# Fitting a nanobody to a bacterial cupin

The nanobody in this post covers a patch of strands, loops and a little helix on a bacterial cupin, where greasy side chains lie among glutamates, lysines and histidines. Everything said here about structure and binding comes from computational prediction, with nothing measured.

The target: MLQKLKEIKPKEIIEGYFGKFFHGRNMTIAFWNVKKNSKIPKHNHVHEQCLYVKKGSFKLIMDGKTMKVNENELVFIPSKKPHAGVAITDCELIDIFSPNRTEYSNS

The starting nanobody: QLQLVETGGGLVKPGGSLRLSCVVSGFTLRLYGMAWVRQAPGKELEWVSSIIYGLGQTYYEDSVKGRFTISTDNAKNTLYLQMSSLKPEDTAVYYCARATVYEDDYDYWGQGTQVTVSS

In silico complex, binder last:
Amino acid sequence: MLQKLKEIKPKEIIEGYFGKFFHGRNMTIAFWNVKKNSKIPKHNHVHEQCLYVKKGSFKLIMDGKTMKVNENELVFIPSKKPHAGVAITDCELIDIFSPNRTEYSNS
Amino acid sequence: QLQLVETGGGLVKPGGSLRLSCVVSGFTLRLYGMAWVRQAPGKELEWVSSIIYGLGQTYYEDSVKGRFTISTDNAKNTLYLQMSSLKPEDTAVYYCARATVYEDDYDYWGQGTQVTVSS
């Protein structure tokens, strides 16, 4: 089924994090617009996650370390791995979750 | 001006229940990570529970799992901690706090509410 992102209304999930979500049976894709300096608190979840930076630079905090994820780079975040983050610039991010992340369905 | 105000503490017998409330003003609660942190007499601060509403995540310290439930009423901008099966070791001042990106780091705190569990 074709989905057009421009037809999806973004939802503010965490301050400065505006997401659009597509849910399959076994996966979720999240498309984020994130304002510079916006922060996502430390969290973990059962889902495996790939974080891809389509535009901008994002600071990922994981395993007590920080890493700068630049444009066209991605990071795999294992199931239940605690992580947090800060947008260094305005960012366009893509997250892929498996299994599906139905928490975003109710936003 | 940011404010976090806890209520609902009191004296309760072992096995009893209490519900703590934290009314938040100055920011939208559902957009942030929030926590309950407690301090027993003469002890260090101990994290109890956290909620990150937007991410659909709740977390509990092992000793309170199955007994305590963290939740929000976003229309009232209020955080709750439902406590049941209370034990004397749950006696503490309970604080509501707003999480940052760092572990065990909170940028705003309430004044706390006393919970006393005794016969």

Residues are numbered sequentially along each chain, not by an antibody scheme. Each variant mutates the working design, the best nanobody so far, in its binding loops, CDR1 to CDR3.

1. Does the nanobody lose or gain affinity with Y to H at position 32 and E to D at position 103? It gains predicted affinity, and both mutations stay. In CDR1, H32 still rests against target E15, without tyrosine's hydrogen bond. In CDR3, the shorter D103 keeps the salt bridge to target K42, while nearby V101 now reaches target A84. The loop may sit more snugly, but neither mutation can claim the credit alone.

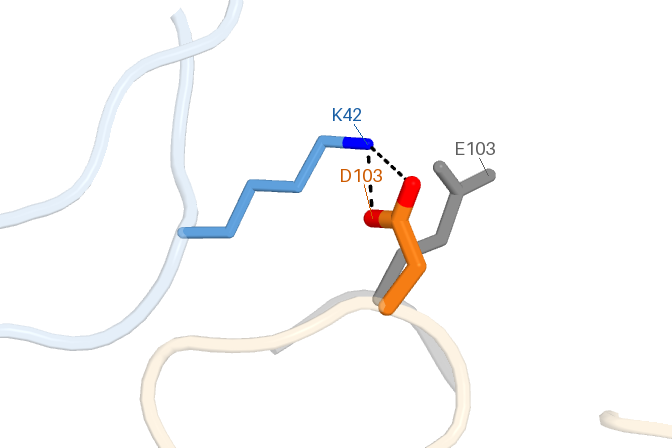
E to D at position 103 beside target K42, with the old side chain gray, the new one orange and the target blue. Throughout, dashed lines are the polar contacts of just the one model drawn; the text goes by what most predictions agree on, which may be fewer bonds.

2. Is binding lower or higher after T to P at position 28 and H to Y at position 32? Lower, the prediction says. Position 28 has no stable contact either way, and the restored tyrosine lies against target E15 without regaining its hydrogen bond. Histidine may fit better, or proline may constrain CDR1.

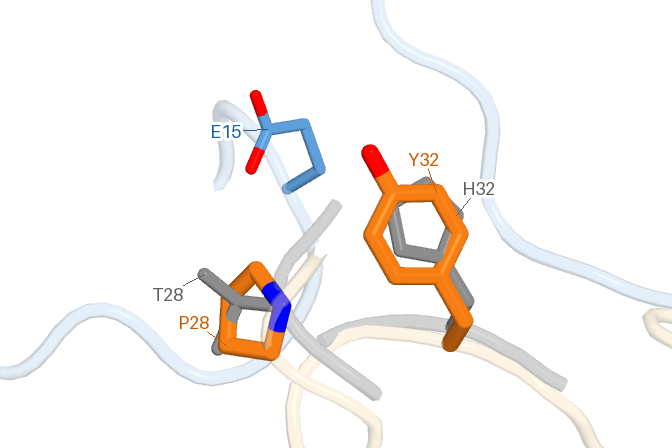
H to Y at position 32 and T to P at position 28, with target E15.

3. What do L to W at position 31 and H to L at position 32 do to binding? They weaken predicted binding sharply, leaving no reliable placement for the nanobody. Its L31 normally nestles against target E12, I14 and E15, with a backbone hydrogen bond to E15. Tryptophan may be too bulky there, though replacing H32 could also matter.

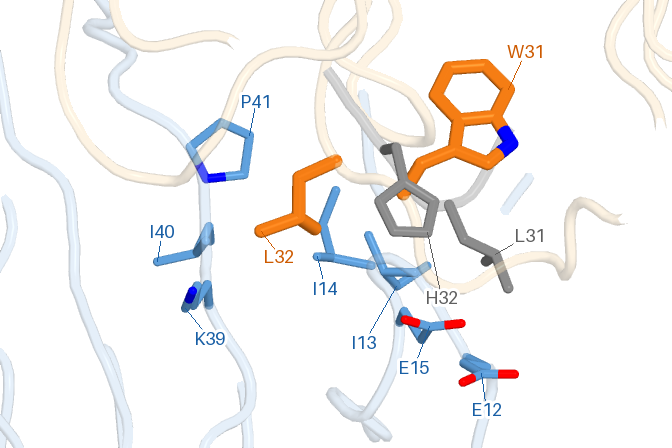
L to W at position 31 and H to L at position 32, overlaid on the earlier pose near target E12 to E15 and K39 to P41.

4. Up, down or flat: binding after H to Y at position 32 and Y to T at position 102? Down, as modelled. Y32 still meets target E15, but in CDR3, position 102 lets go of target I61 and V101 loses target A84. This second setback involving Y32 suggests that histidine suits the spot better.

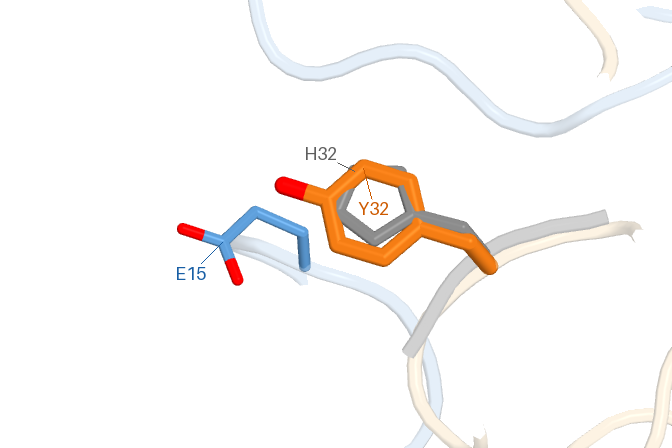
H to Y at position 32, beside target E15.

5. Is the variant with A to M at position 99 and Y to T at position 102 predicted to be the better binder? Yes, and it becomes the working design. Methionine reaches from CDR3 to target P41, a nonpolar ring that alanine did not engage. T102 again gives up target I61, so the new methionine contact is a plausible source of the gain, though it is not tested alone.

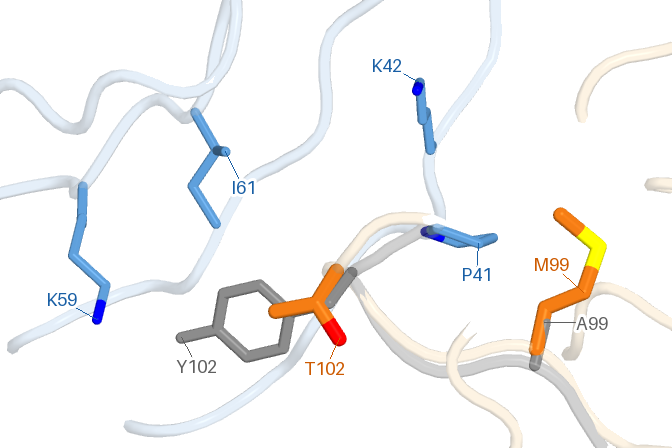
A to M at position 99 and Y to T at position 102, with target P41, K42, K59 and I61.

6. Is affinity lost or gained with I to M at position 52, G to L at position 54, Y to V at position 59 and V to A at position 101? Much predicted affinity is lost, and no convincing complex forms. Beforehand, CDR2's I52 sits on target P41 and H43, Y59 hydrogen bonds to the backbone of target N44, and CDR3's V101 touches target K39, I61 and A84. Disturbing all three while enlarging G54 leaves no single culprit.

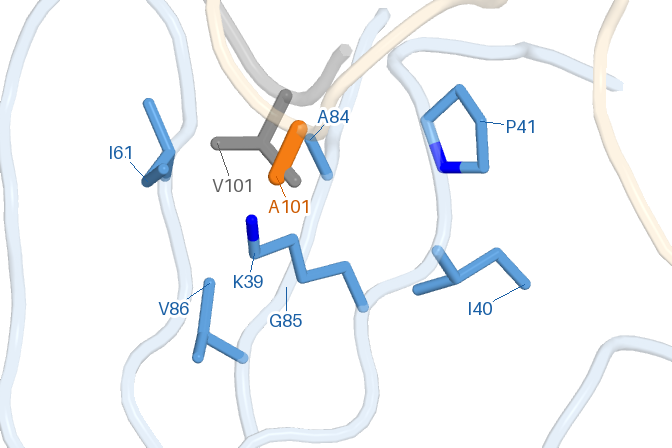
V to A at position 101, among target residues including K39, I61 and A84.

7. Is binding lower or higher after H to V at position 32 and Y to S at position 59? Predicted binding is lower. V32 loses target E15, and S59 appears too short to reach target N44. The binder's Q57 picks up target H43 and the N44 backbone, apparently without making up the difference.

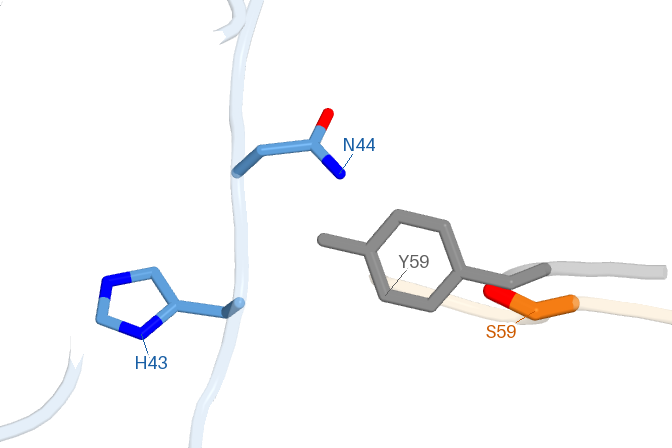
Y to S at position 59, with target H43 and N44.

8. What do Q to R at position 57 and M to I at position 99 do to binding? Predicted binding holds steady, so neither is kept. R57 and Y59 add hydrogen bonds to target N44, and V101 adds one to the backbone of target K42. However, I99 only grazes target P41, and some packing on target I61 and K42 disappears. The gains and losses may cancel.

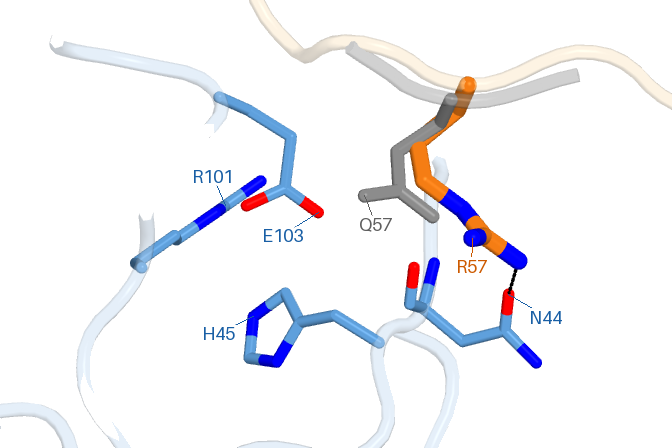
Q to R at position 57, with target N44, H45, R101 and E103.

9. Up, down or flat: binding after L to N at position 31 and L to D at position 55? Far down in the prediction, with no dependable pose. CDR2's L55 ordinarily tucks among target I14, I40, H43 and Y104 while its backbone hydrogen bonds to target R101. Burying a charge in that largely nonpolar pocket is probably costly, and losing L31 may add to the damage.

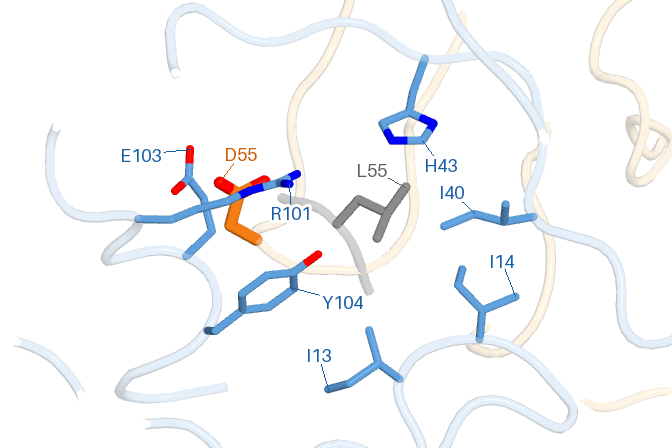
L to D at position 55, overlaid on the earlier pose near target I14, I40, H43, R101 and Y104.

10. Is the variant with I to L at position 52 and L to S at position 55 predicted to bind better? No, far worse, and its placement is uncertain. Small, polar serine is unlikely to fill leucine's pocket, which suggests that avoiding charge there is not enough. Reshaping position 52 could also upset its fit on target P41 and H43.

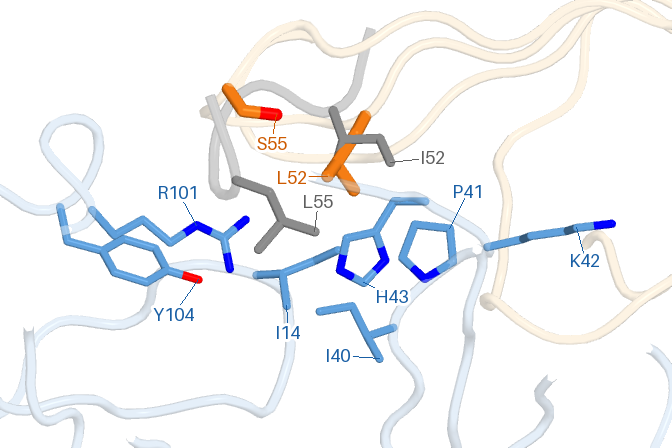
L to S at position 55 and I to L at position 52, near target I14, I40, P41, H43 and Y104.

11. Does the nanobody lose or gain affinity with L to N at position 31 and V to N at position 101? It loses predicted affinity. N31 adds a hydrogen bond to target E12, and N101 one to the backbone of target G85. But position 101 leaves target I61 and A84, R30 loses its bond to the target E12 backbone, and M99 slips off target P41. The new polar contacts seem a poor trade.

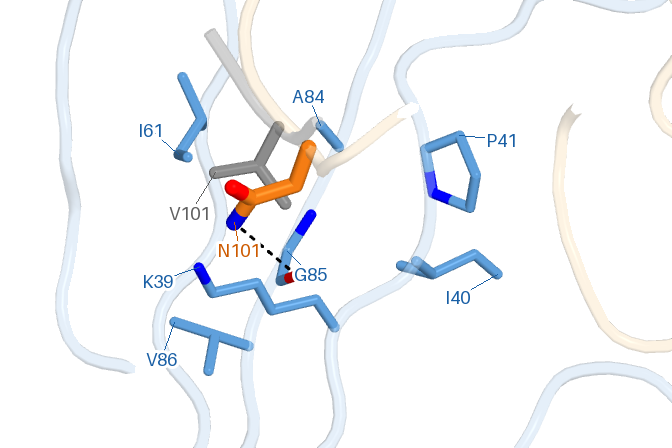
V to N at position 101, near target K39, I61, A84 and G85.

12. Is binding lower or higher after T to I at position 58, T to L at position 100, D to G at position 104 and D to E at position 105? Higher, as computed, and all four join the working design. L100 only brushes target P41, and the others make no lasting contact. The binder's V101 gains a backbone hydrogen bond with target K42 and loses target I61. CDR3 may settle differently, but the mutated residues' own contacts do not explain the gain.

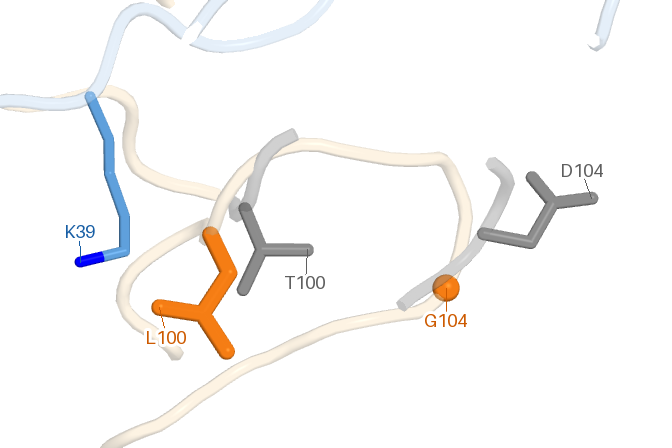
T to L at position 100 and D to G at position 104, with target K39.

13. What do G to I at position 54 and V to F at position 101 do to binding? They greatly weaken modelled binding, and the nanobody finds no clear seat. Its G54 had skimmed target I13 and Y104, while V101 lay against target K39 and bonded to the K42 backbone. Extra bulk at either site may push the surfaces apart.

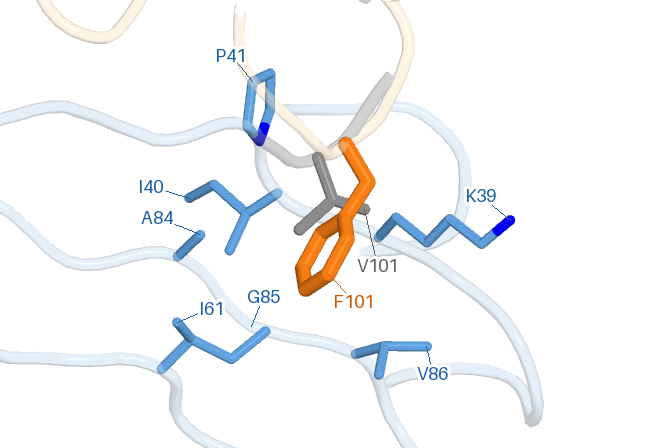
V to F at position 101, near target K39, I61, A84 and V86.

14. Up, down or flat: binding after Y to R at position 53 and D to E at position 103? Predicted binding goes down. R53 loses tyrosine's faint touch on target N106, while the binder's E103 keeps the salt bridge to target K42. These small contact changes leave the drop unexplained.

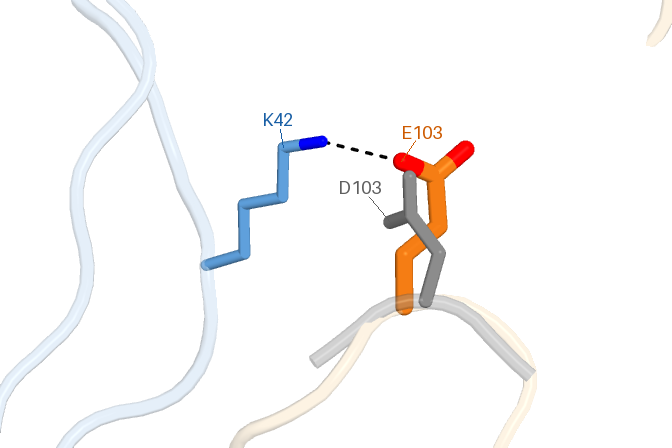
D to E at position 103, beside target K42.

15. Is the variant with L to A at position 31 and Y to N at position 59 predicted to be the better binder? No, it is predicted worse. A31 keeps the backbone bond to target E15 but no longer reaches E12, and N59 loses target N44. The binder's Q57 again steps in at target H43 and N44, yet shortening these two side chains appears to cost more than that returns.

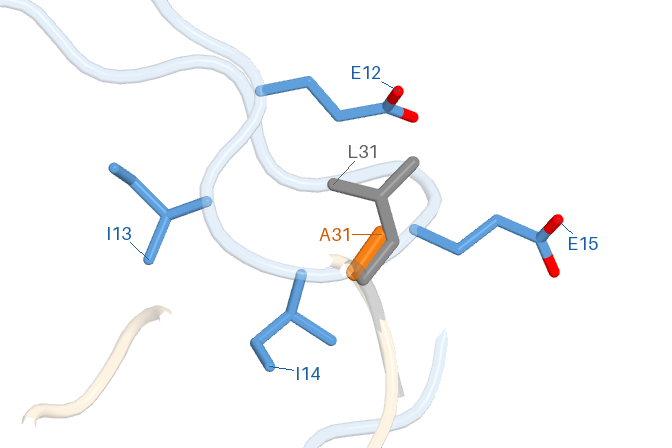
L to A at position 31, with target E12 to E15.

16. Is affinity lost or gained with L to N at position 31, Y to H at position 53, G to T at position 56 and T to M at position 102? Lost, by prediction. T56 and M102 settle against target E103 and I61 respectively, while H53 makes no stable contact. N31 again bonds to target E12 as R30 lets go of that residue's backbone, a repeat that casts suspicion on the asparagine.

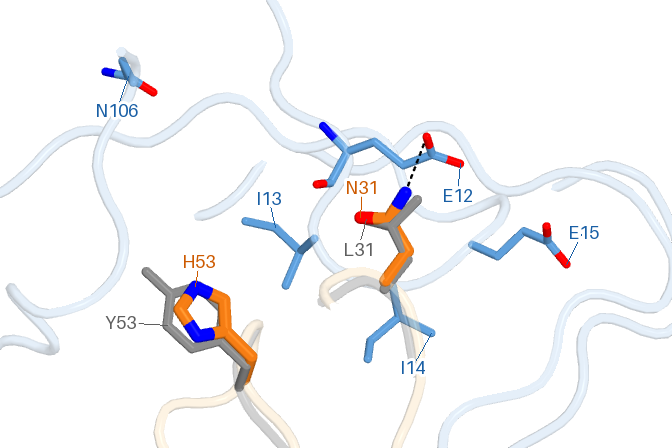
L to N at position 31 and Y to H at position 53, with target E12 to E15 and N106.

The best design overall is variant 12, which also carries the mutations of variants 1 and 5. It is predicted to bind far better than the starting nanobody, with a confidently modelled interface.

Its sequence: QLQLVETGGGLVKPGGSLRLSCVVSGFTLRLHGMAWVRQAPGKELEWVSSIIYGLGQIYYEDSVKGRFTISTDNAKNTLYLQMSSLKPEDTAVYYCARMLVTDGEYDYWGQGTQVTVSS

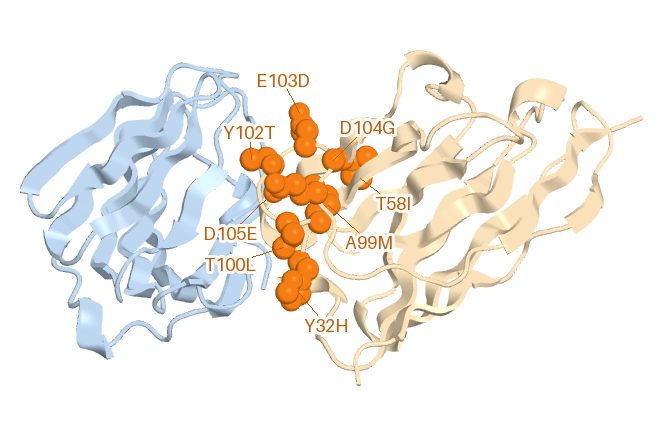
The final complex, with the target pale blue, the binder pale orange and side chains that differ from the start as orange spheres.

So what does this cupin want? Mutations always came in groups, so preferences at single positions are inferences. In CDR1, the predictions favor leucine at 31 against target E12, I14 and E15, flanked by R30 bonding to the target E12 backbone and histidine at 32 on target E15. In CDR2, they favor nonpolar I52 on target P41, leucine at 55 in the pocket of target I14, I40, H43 and Y104, and tyrosine at 59 reaching the target N44 backbone. In CDR3, they favor compact valine at 101 against target K39, its backbone bonded to target K42, and aspartate at 103 pairing with that same lysine's charge.

The predictions argue most strongly against polar residues at binder position 55 and added bulk at 31, 54 or 101. They also disfavor shortening 31 or 59, and trading the nonpolar side chains at 31 and 101 for extra hydrogen bonds.